The binder covers a largely polar face of Pin1, a peptidyl-prolyl cis-trans isomerase. On this face, loops rich in lysine and arginine border a hydrophobic patch, with a glutamine-bearing loop alongside. The binder is an 84-residue minibinder built from two helices. All structures and binding outcomes here are predicted by computer, and none has been measured.

Target sequence: MSSEKVRASHILIKHQGSRRKSSWKDPDGSLISATTRDDAVSQLQSLRQELLSDPASFSDLASRHSHCSSAKRGGDLGPFGRGQMQKPFEEATFALKVGEISDIVDTDSGVHIIKRTG

Starting binder: SEYDEEEERMKKEQDEVWKAFEALVKLYKENADKMSKKLRKQLEALFEEQRDQLFDPDDVGQLKKLKKVAKRFLKKLKKILKSQ

Predicted complex (target, then binder):
Amino acid sequence: MSSEKVRASHILIKHQGSRRKSSWKDPDGSLISATTRDDAVSQLQSLRQELLSDPASFSDLASRHSHCSSAKRGGDLGPFGRGQMQKPFEEATFALKVGEISDIVDTDSGVHIIKRTG
Amino acid sequence: SEYDEEEERMKKEQDEVWKAFEALVKLYKENADKMSKKLRKQLEALFEEQRDQLFDPDDVGQLKKLKKVAKRFLKKLKKILKSQ
């Protein structure tokens, strides 16, 4: 009920509209600042197609492509409850069944694909 | 290695910030109607910053600062609620 938690992994692609335009992959943010939101969405759509044909590759794709520091853990964010994540991220994750991968989710951090793992 | 040690410190700090904010978010949800508009806005801004840091923390120093701020607000809020 109020203590309900989920677990998720994600792939985050930042773009010129992201709240923070730097990342472990792009420390000075020059690539992110040159990336439009539509470019970031297009990149994620390509990754999502890859994931549909090989769902086991989520961890590998996250490690290689995600701008989030969780990339070093295959995209794993660990468990979380309501009120802890940005609302679009939270709502998308709680709507997933365990094992499901979301559509593209837009937050102030950038655009995401989310896999619910617990 | 040096990199593994830094990442372990980062994860440890991230977990501690998470716990501090979890407590603060819970207290906020339970008592928002007892808070001033100014305090609610300060807490909402803090929560937004914390959520962004959970996706991509800057460094251990930034996480330590967020933890200190969360703990300070938690103390302040408990005092306010106790005096009401």
């Amino acid at each position: 009920m109020s203590s309900e938690k989920v677990r998720a992994s994600h792939i985050l692609i930042k773009h010129q509209g992201s709240r923070r335009k730097s990342s472990w992959k792009d420390p000075d943010g020059s690539l992110i600042s040159a990336t439009t939101r539509d470019d970031a969405v297009s990149q994620l759509q390509s990754l999502r197609q890859e994931l549909l044909s090989d769902p086991a590759s989520f961890s590998d794709l996250a490690s290689r492509h995600s701008h989030c520091s969780s990339a070093k853990r295959g995209g794993d964010l660990g468990p979380f409850g309501r009120g802890q994540m940005q609302k679009p991220f939270e709502e998308a994750t709680f709507a997933l069944k365990v094992g499901e991968i979301s559509d593209i989710v837009d937050t102030d951090s950038g655009v995401h694909i989310i896999k619910r793992t617990g | 290695s040096e990199y593994d040690e830094e990442e372990e410190r980062m994860k440890k700090e991230q977990d501690e910030v998470w716990k501090a904010f979890e407590a603060l978010v819970k207290l906020y949800k339970e008592n928002a109607d007892k808070m001033s508009k100014k305090l609610r806005k300060q807490l909402e801004a803090l929560f937004e910053e914390q959520r962004d840091q959970l996706f991509d923390p800057d460094d251990v120093g930034q996480l330590k600062k967020l933890k200190k701020v969360a703990k300070r607000f938690l103390k302040k809020l408990k005092k306010i609620l106790k005096s009401q």

Each trial edits the parent, meaning the best design so far.

## Trial 1: E7D and F55I

With E7D and F55I, computed binding goes up. In the binder's first helix, Glu7 only grazes Pin1's Lys72 and Arg73, whereas the shorter Asp7 forms a salt bridge with Arg73. In the second helix, Ile55 keeps the old phenylalanine's contacts with Pin1's Met85, Phe89 and His112 but gives up His10 and Gln86. The binder also settles into a different position, so the gain cannot be assigned to either edit. Both carry forward.

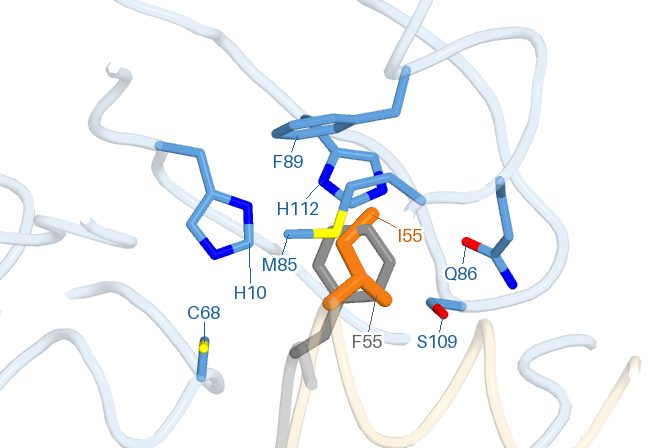
F55I near Pin1's Met85, Phe89 and His112, with the old side chain gray, the new one orange and target residues blue. Only one of the repeated predictions is pictured each time, with dashes for its possible hydrogen bonds; a bond that most other predictions lack is treated as absent in the text.

## Trial 2: D7S, E49Q, D52E and D56E

Together, D7S, E49Q, D52E and D56E are expected to hurt binding. Ser7 reduces the salt bridge with Pin1's Arg73 to a hydrogen bond, and Gln49 loses the bridge to Arg19. Glu52 pairs with the target's Arg19 instead of Arg20. In the binder's loop, Glu56 keeps the bridge to Pin1's Lys14 but not to Arg20. Poorer charge pairing may explain the decline, and the parent stays.

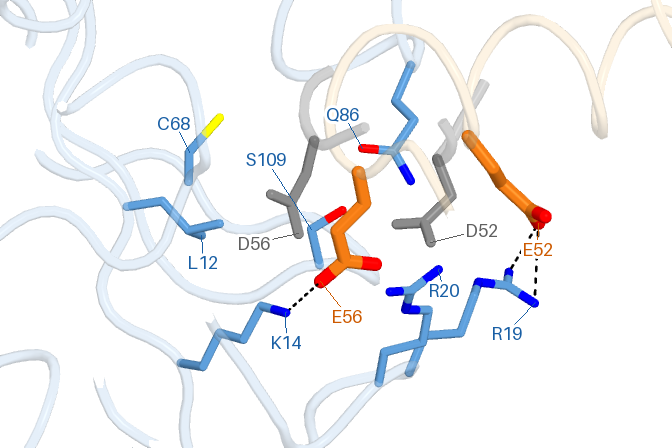
D56E and D52E beside Pin1's Lys14, Arg19, Arg20 and Ser109.

## Trial 3: Q50M, R51Y and P57A

The variant with Q50M, R51Y and P57A is predicted to bind far worse, and is dropped. In the parent, Gln50 hydrogen-bonds to the backbone of Pin1's Gln84, Arg51 lies against Met85 and Gln86, and Pro57 sits at the fringe of the interface. The variant cannot be placed reliably on the target, so there are no new contacts to reveal which edit is responsible.

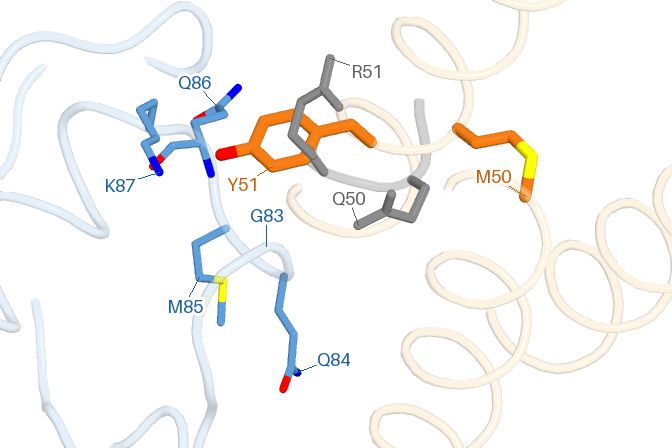
R51Y and Q50M, overlaid on the parent's pose, near Pin1's Gln84, Met85 and Gln86.

## Trial 4: W18M and L54Y

W18M with L54Y is computed to be strongly unfavorable. The parent's Trp18 and Leu54, one from each helix, both rest against Pin1's Gln84, and Trp18 also covers Gly83. The edits remove one aromatic ring and add another, which may disturb the fit around this target loop, but no dependable complex emerges to check. Neither is kept.

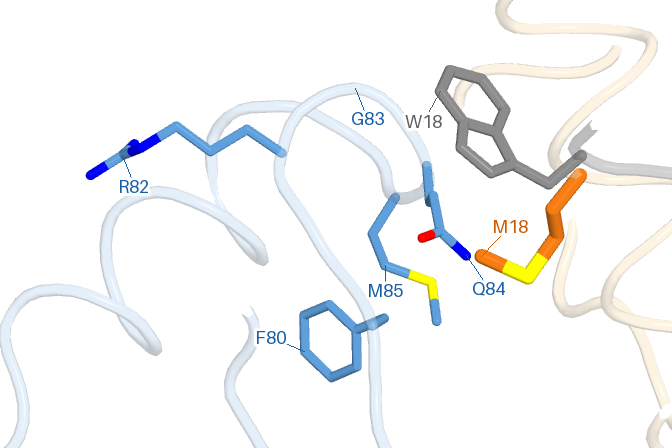
W18M, overlaid on the parent's pose, near Pin1's Gly83, Gln84 and Met85.

## Trial 5: D52N

D52N alone sends computed binding sharply up. Asp52, in the second helix, has a salt bridge with Pin1's Arg20 and a hydrogen bond to Ser109. Asn52 trades these for hydrogen bonds with Gln86 and, through the backbone, Arg19. An amide is about the size of a carboxylate, but can donate as well as accept hydrogen bonds and costs less to bury. That may suit this spot better than a charge, even with arginines nearby. This design becomes the parent.

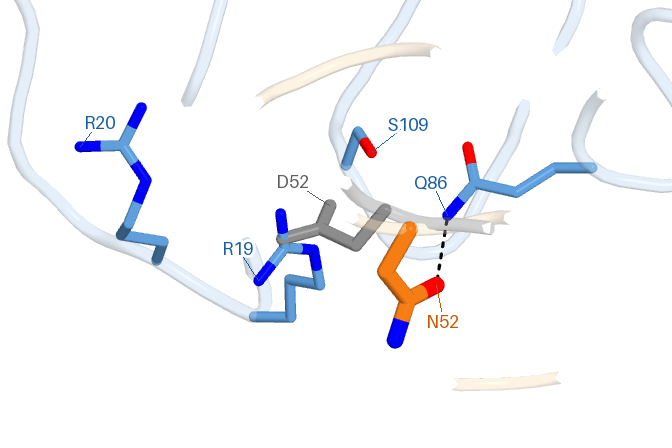
D52N among Pin1's Arg19, Arg20, Gln86 and Ser109.

## Trial 6: K11E, R51Q, Q53E and I55M

Combining K11E, R51Q, Q53E and I55M lowers computed binding steeply. Glu11 loses the lysine's contact with Pin1's Arg73 and its hydrogen bond to the Leu77 backbone. Gln51 stays against the target's Met85 and Gln86, Glu53 gains a salt bridge to Arg20, and Met55 reaches Thr107 but leaves His112. The binder moves as a whole, obscuring the cause. Added acids do not guarantee a gain on a basic surface, and the parent stands.

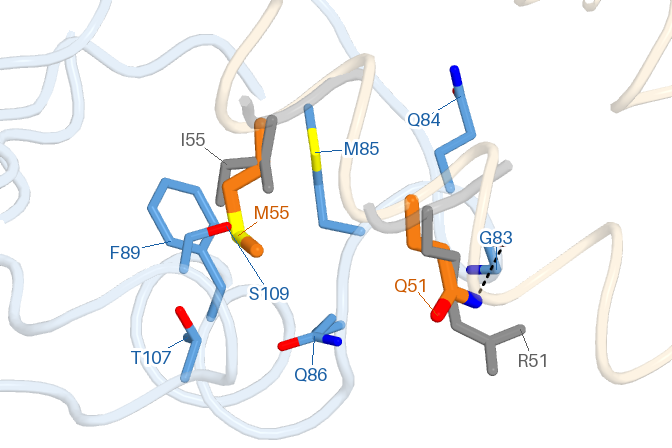
I55M and R51Q near Pin1's Met85, Gln86, Phe89 and Thr107.

## Trial 7: K11R and W18R

With K11R and W18R, the design is predicted to bind worse. Arg11 still touches Pin1's Arg73, but loses the hydrogen bond to Leu77 and approaches the positive charge of Pin1's Arg7. Arg18 bonds to the target's Pro79 backbone while giving up the tryptophan's contact with Gly83. The binder's Gln50 also loses its bonds to the Gly83 and Gln84 backbone. These losses may outweigh the new bond, and the pair is set aside.

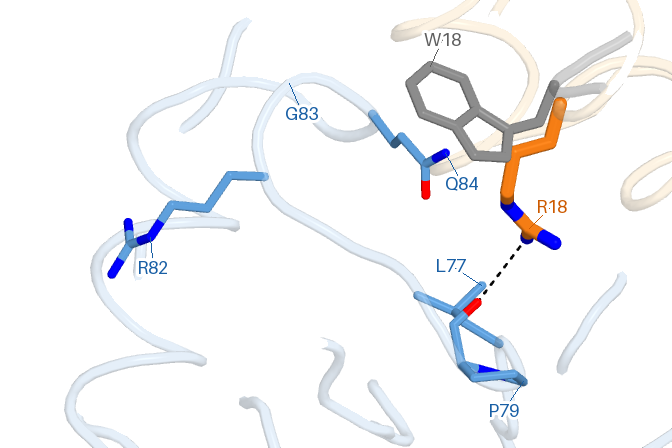
W18R near Pin1's Pro79, Gly83 and Gln84.

## Trial 8: V17I and A32K

V17I and A32K are computed to be unfavorable. Both positions lie in the first helix, and neither holds a lasting contact with Pin1 before or after. Elsewhere, the binder's Leu54 gains contacts and Gln50 loses its bond to the target's Gly83. Any effect seems indirect, and the parent is unchanged.

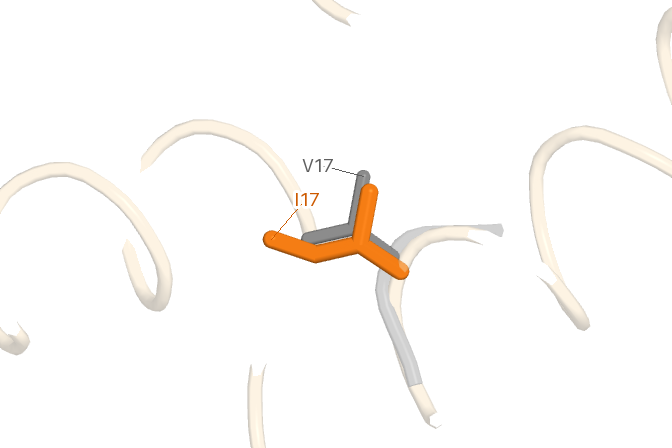
V17I, with no target residue close enough to draw.

## Trial 9: Q50N

Computed binding falls a long way with Q50N. The parent's Gln50 hydrogen-bonds to the backbone of Pin1's Gly83 and Gln84, while Asn50, one carbon shorter, only brushes Gln84. The binder's Lys11 and Ile55 lose contacts too. Asparagine is less comfortable in a helix than glutamine, so the cost may come from unsettling the second helix as well as from shorter reach. Gln50 stays.

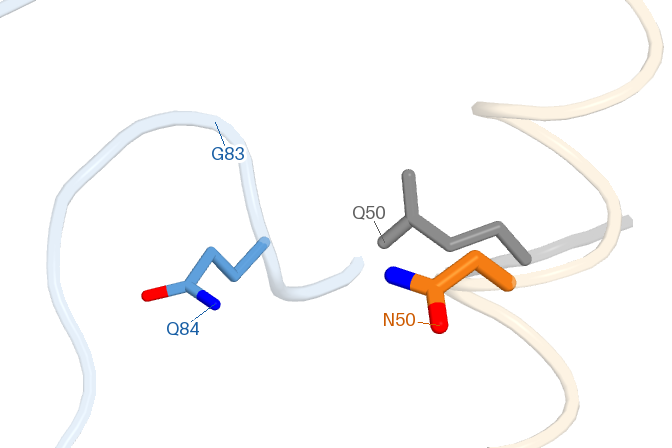
Q50N beside Pin1's Gly83 and Gln84.

## Trial 10: E8K, K11R, W18R and V25L

The set E8K, K11R, W18R and V25L is expected to help binding. All four lie in the first helix. Position 8 stays clear of the target, and Arg11 touches Pin1's Arg73 despite their matching charges. Arg18 now hydrogen-bonds to the backbone of both Leu77 and Pro79 on the target. Leu25 reaches Pin1's Gly83, which valine did not, and the binder's Glu22 gains a salt bridge with Lys5.

The two arginine edits were unfavorable by themselves in trial 7, so E8K, V25L or both make the difference. Perhaps Leu25 replaces the cover that Trp18 gave to Pin1's Gly83. All four carry forward.

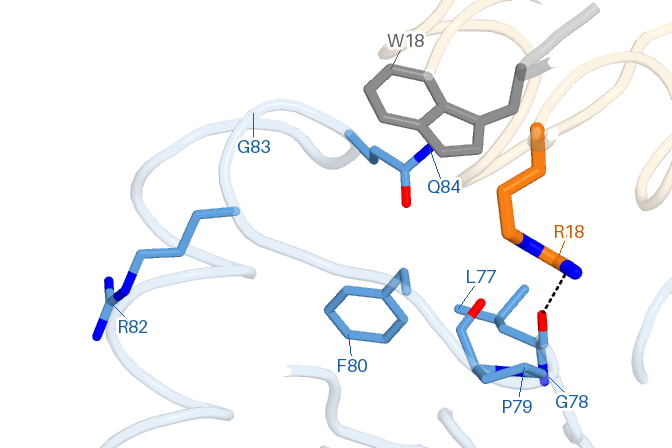
W18R near Pin1's Leu77, Pro79 and Gln84.

## Trial 11: D7Q and R51V

D7Q plus R51V is predicted to bind much worse, and is discarded. Glutamine cannot reproduce Asp7's salt bridge with Pin1's Arg73, and valine is too short to follow Arg51 along the target from Gly83 to Gln86. Either loss could matter, but the modelled complex is too uncertain to tell.

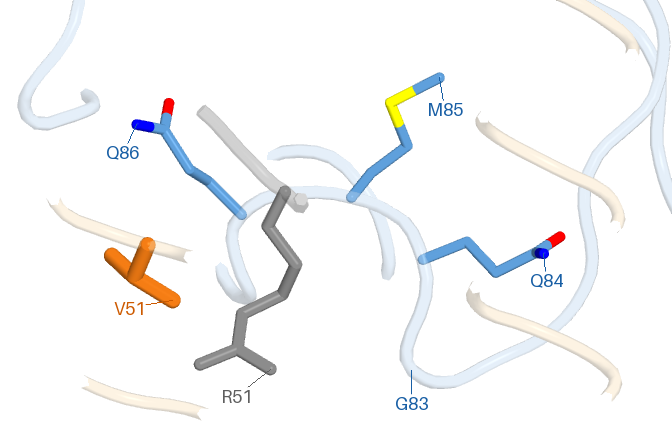
R51V, overlaid on the parent's pose, beside Pin1's Gly83, Gln84, Met85 and Gln86.

## Trial 12: R18V, E49A and P57I

R18V, E49A and P57I leave computed binding essentially unchanged. Val18 loses the arginine's bonds to Pin1's Leu77 and Pro79, although the binder's Gln14 picks up one to Leu77. Position 49 is out of contact either way, and position 57 switches its backbone hydrogen bond from the target's Arg20 to Ser69. Arg18's bonds therefore look replaceable in this setting. With no gain, the parent is retained.

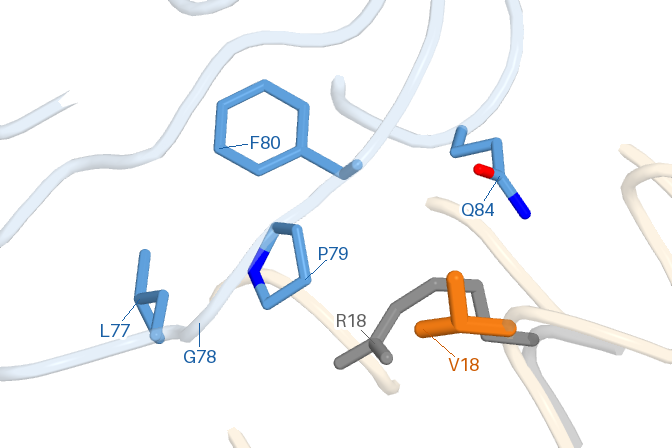
R18V near Pin1's Leu77, Pro79 and Gln84.

## Trial 13: Q14A, L39F and Q50M

Q14A, L39F and Q50M are computed to be favorable. Ala14 gives up a hydrogen bond to Pin1's Arg73, position 39 remains away from the target, and Met50 loses what had become a faint contact with Gly83 and Gln84. Elsewhere, the binder's Phe21 meets Pin1's Gln84, and Arg51 bonds to the Gly83 backbone. The edited residues' own contacts do not explain the gain. Alanine and methionine both favor helices, so a steadier scaffold is one possibility. This is the new parent.

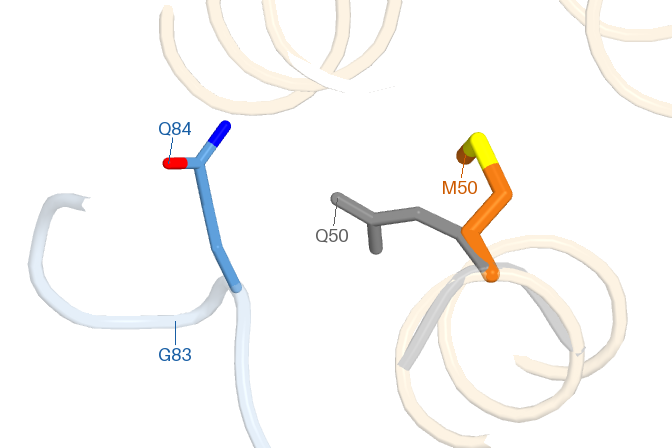
Q50M near Pin1's Gly83 and Gln84.

## Trial 14: D58E

D58E makes no appreciable difference to computed binding. In the binder's loop, Asp58 forms salt bridges with Pin1's Arg19 and Arg20, whereas the longer Glu58 merely rests against Arg20. The neighboring Asp56 also loses its bridge to Arg19. Such pairings may be worth little individually where flexible side chains meet water. Asp58 is kept.

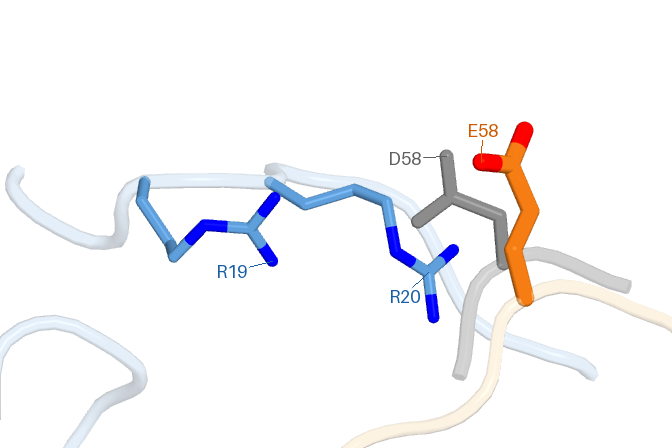
D58E beside Pin1's Arg19 and Arg20.

## Trial 15: F21Y and E22L

F21Y with E22L is expected to hurt binding badly. Tyr21 keeps the contact with Pin1's Gln84 and adds a hydrogen bond to the Gly83 backbone. Leu22 exchanges a salt bridge with the target's Lys5 for contact with Gln84. Along the same helix, Arg18 and Asp7 lose contacts. The missing charge pair or crowding around Pin1's Gln84 could be responsible, and neither edit is adopted.

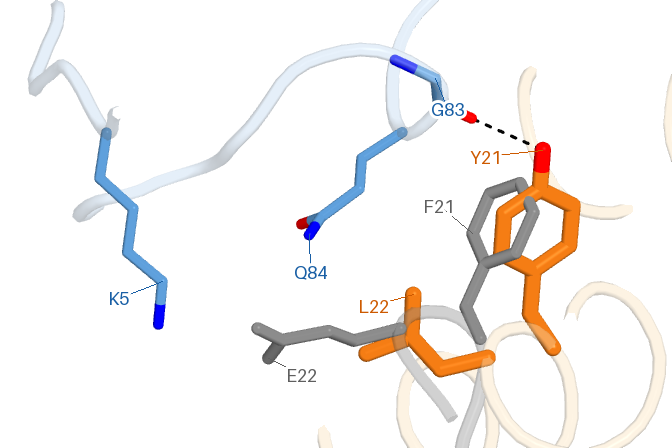
F21Y and E22L near Pin1's Lys5, Gly83 and Gln84.

## Trial 16: M10K and L54G

With M10K and L54G, computed binding drops sharply, and no trustworthy placement is found. The parent's Met10 only skims Pin1's Ser69 and Arg73, while Leu54 leans on Met85. Glycine removes that hydrophobic side chain and tends to loosen helices, making it the likelier cause, though the edits are not separated. The parent stays.

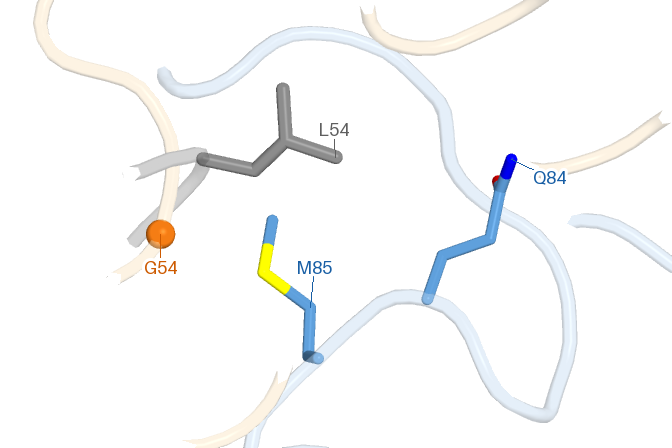
L54G, overlaid on the parent's pose, near Pin1's Gln84 and Met85.

## The resulting design

The best design overall comes from trial 13. It carries E7D, E8K, K11R, Q14A, W18R, V25L, L39F, Q50M, D52N and F55I, and is predicted to bind far better than the start, with a confidently modelled interface.

Final binder: SEYDEEDKRMRKEADEVRKAFEALLKLYKENADKMSKKFRKQLEALFEEMRNQLIDPDDVGQLKKLKKVAKRFLKKLKKILKSQ

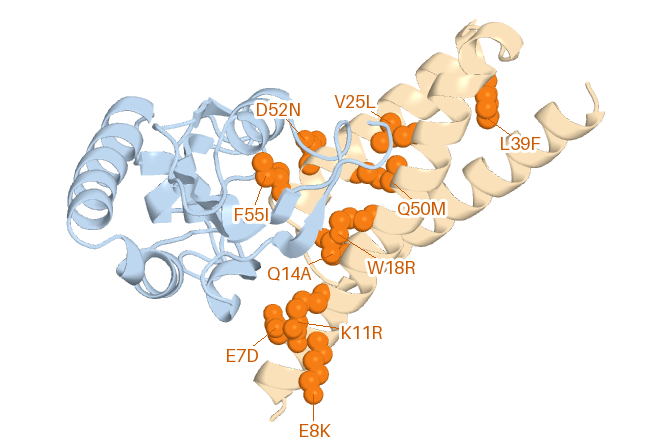
The whole final complex, with Pin1 pale blue, the binder pale orange and side chains that differ from the start as orange spheres.

## What Pin1 wants from a binder

At the center, the predictions favor aliphatic side chains: Ile55 against Pin1's Met85, Phe89 and His112, and Leu54 against Met85. Beside them, the long Arg51 runs along the target from Gly83 to Gln86. The clearest single gain in predicted binding comes from a small neutral amide, Asn52, linking Pin1's Arg19 and Gln86.

Around this center, the favored design has acids facing the target's basic residues: Asp7 with Arg73, Glu22 with Lys5, and Asp56 with Lys14, Arg19 and Arg20. The binder's Phe21 and Leu25 cover Pin1's Gln84 and Gly83. Positions 18 and 58 appear more forgiving.

The predictions argue against asparagine at binder position 50, where glutamine or methionine is tolerated. They also discourage replacing Arg51, Leu54 or the Phe21 and Glu22 pair, although that evidence comes from combined edits. An extra hydrogen bond or salt bridge is no assurance of better computed binding, and an edit that is unfavorable in one setting can belong to a favorable combination in another.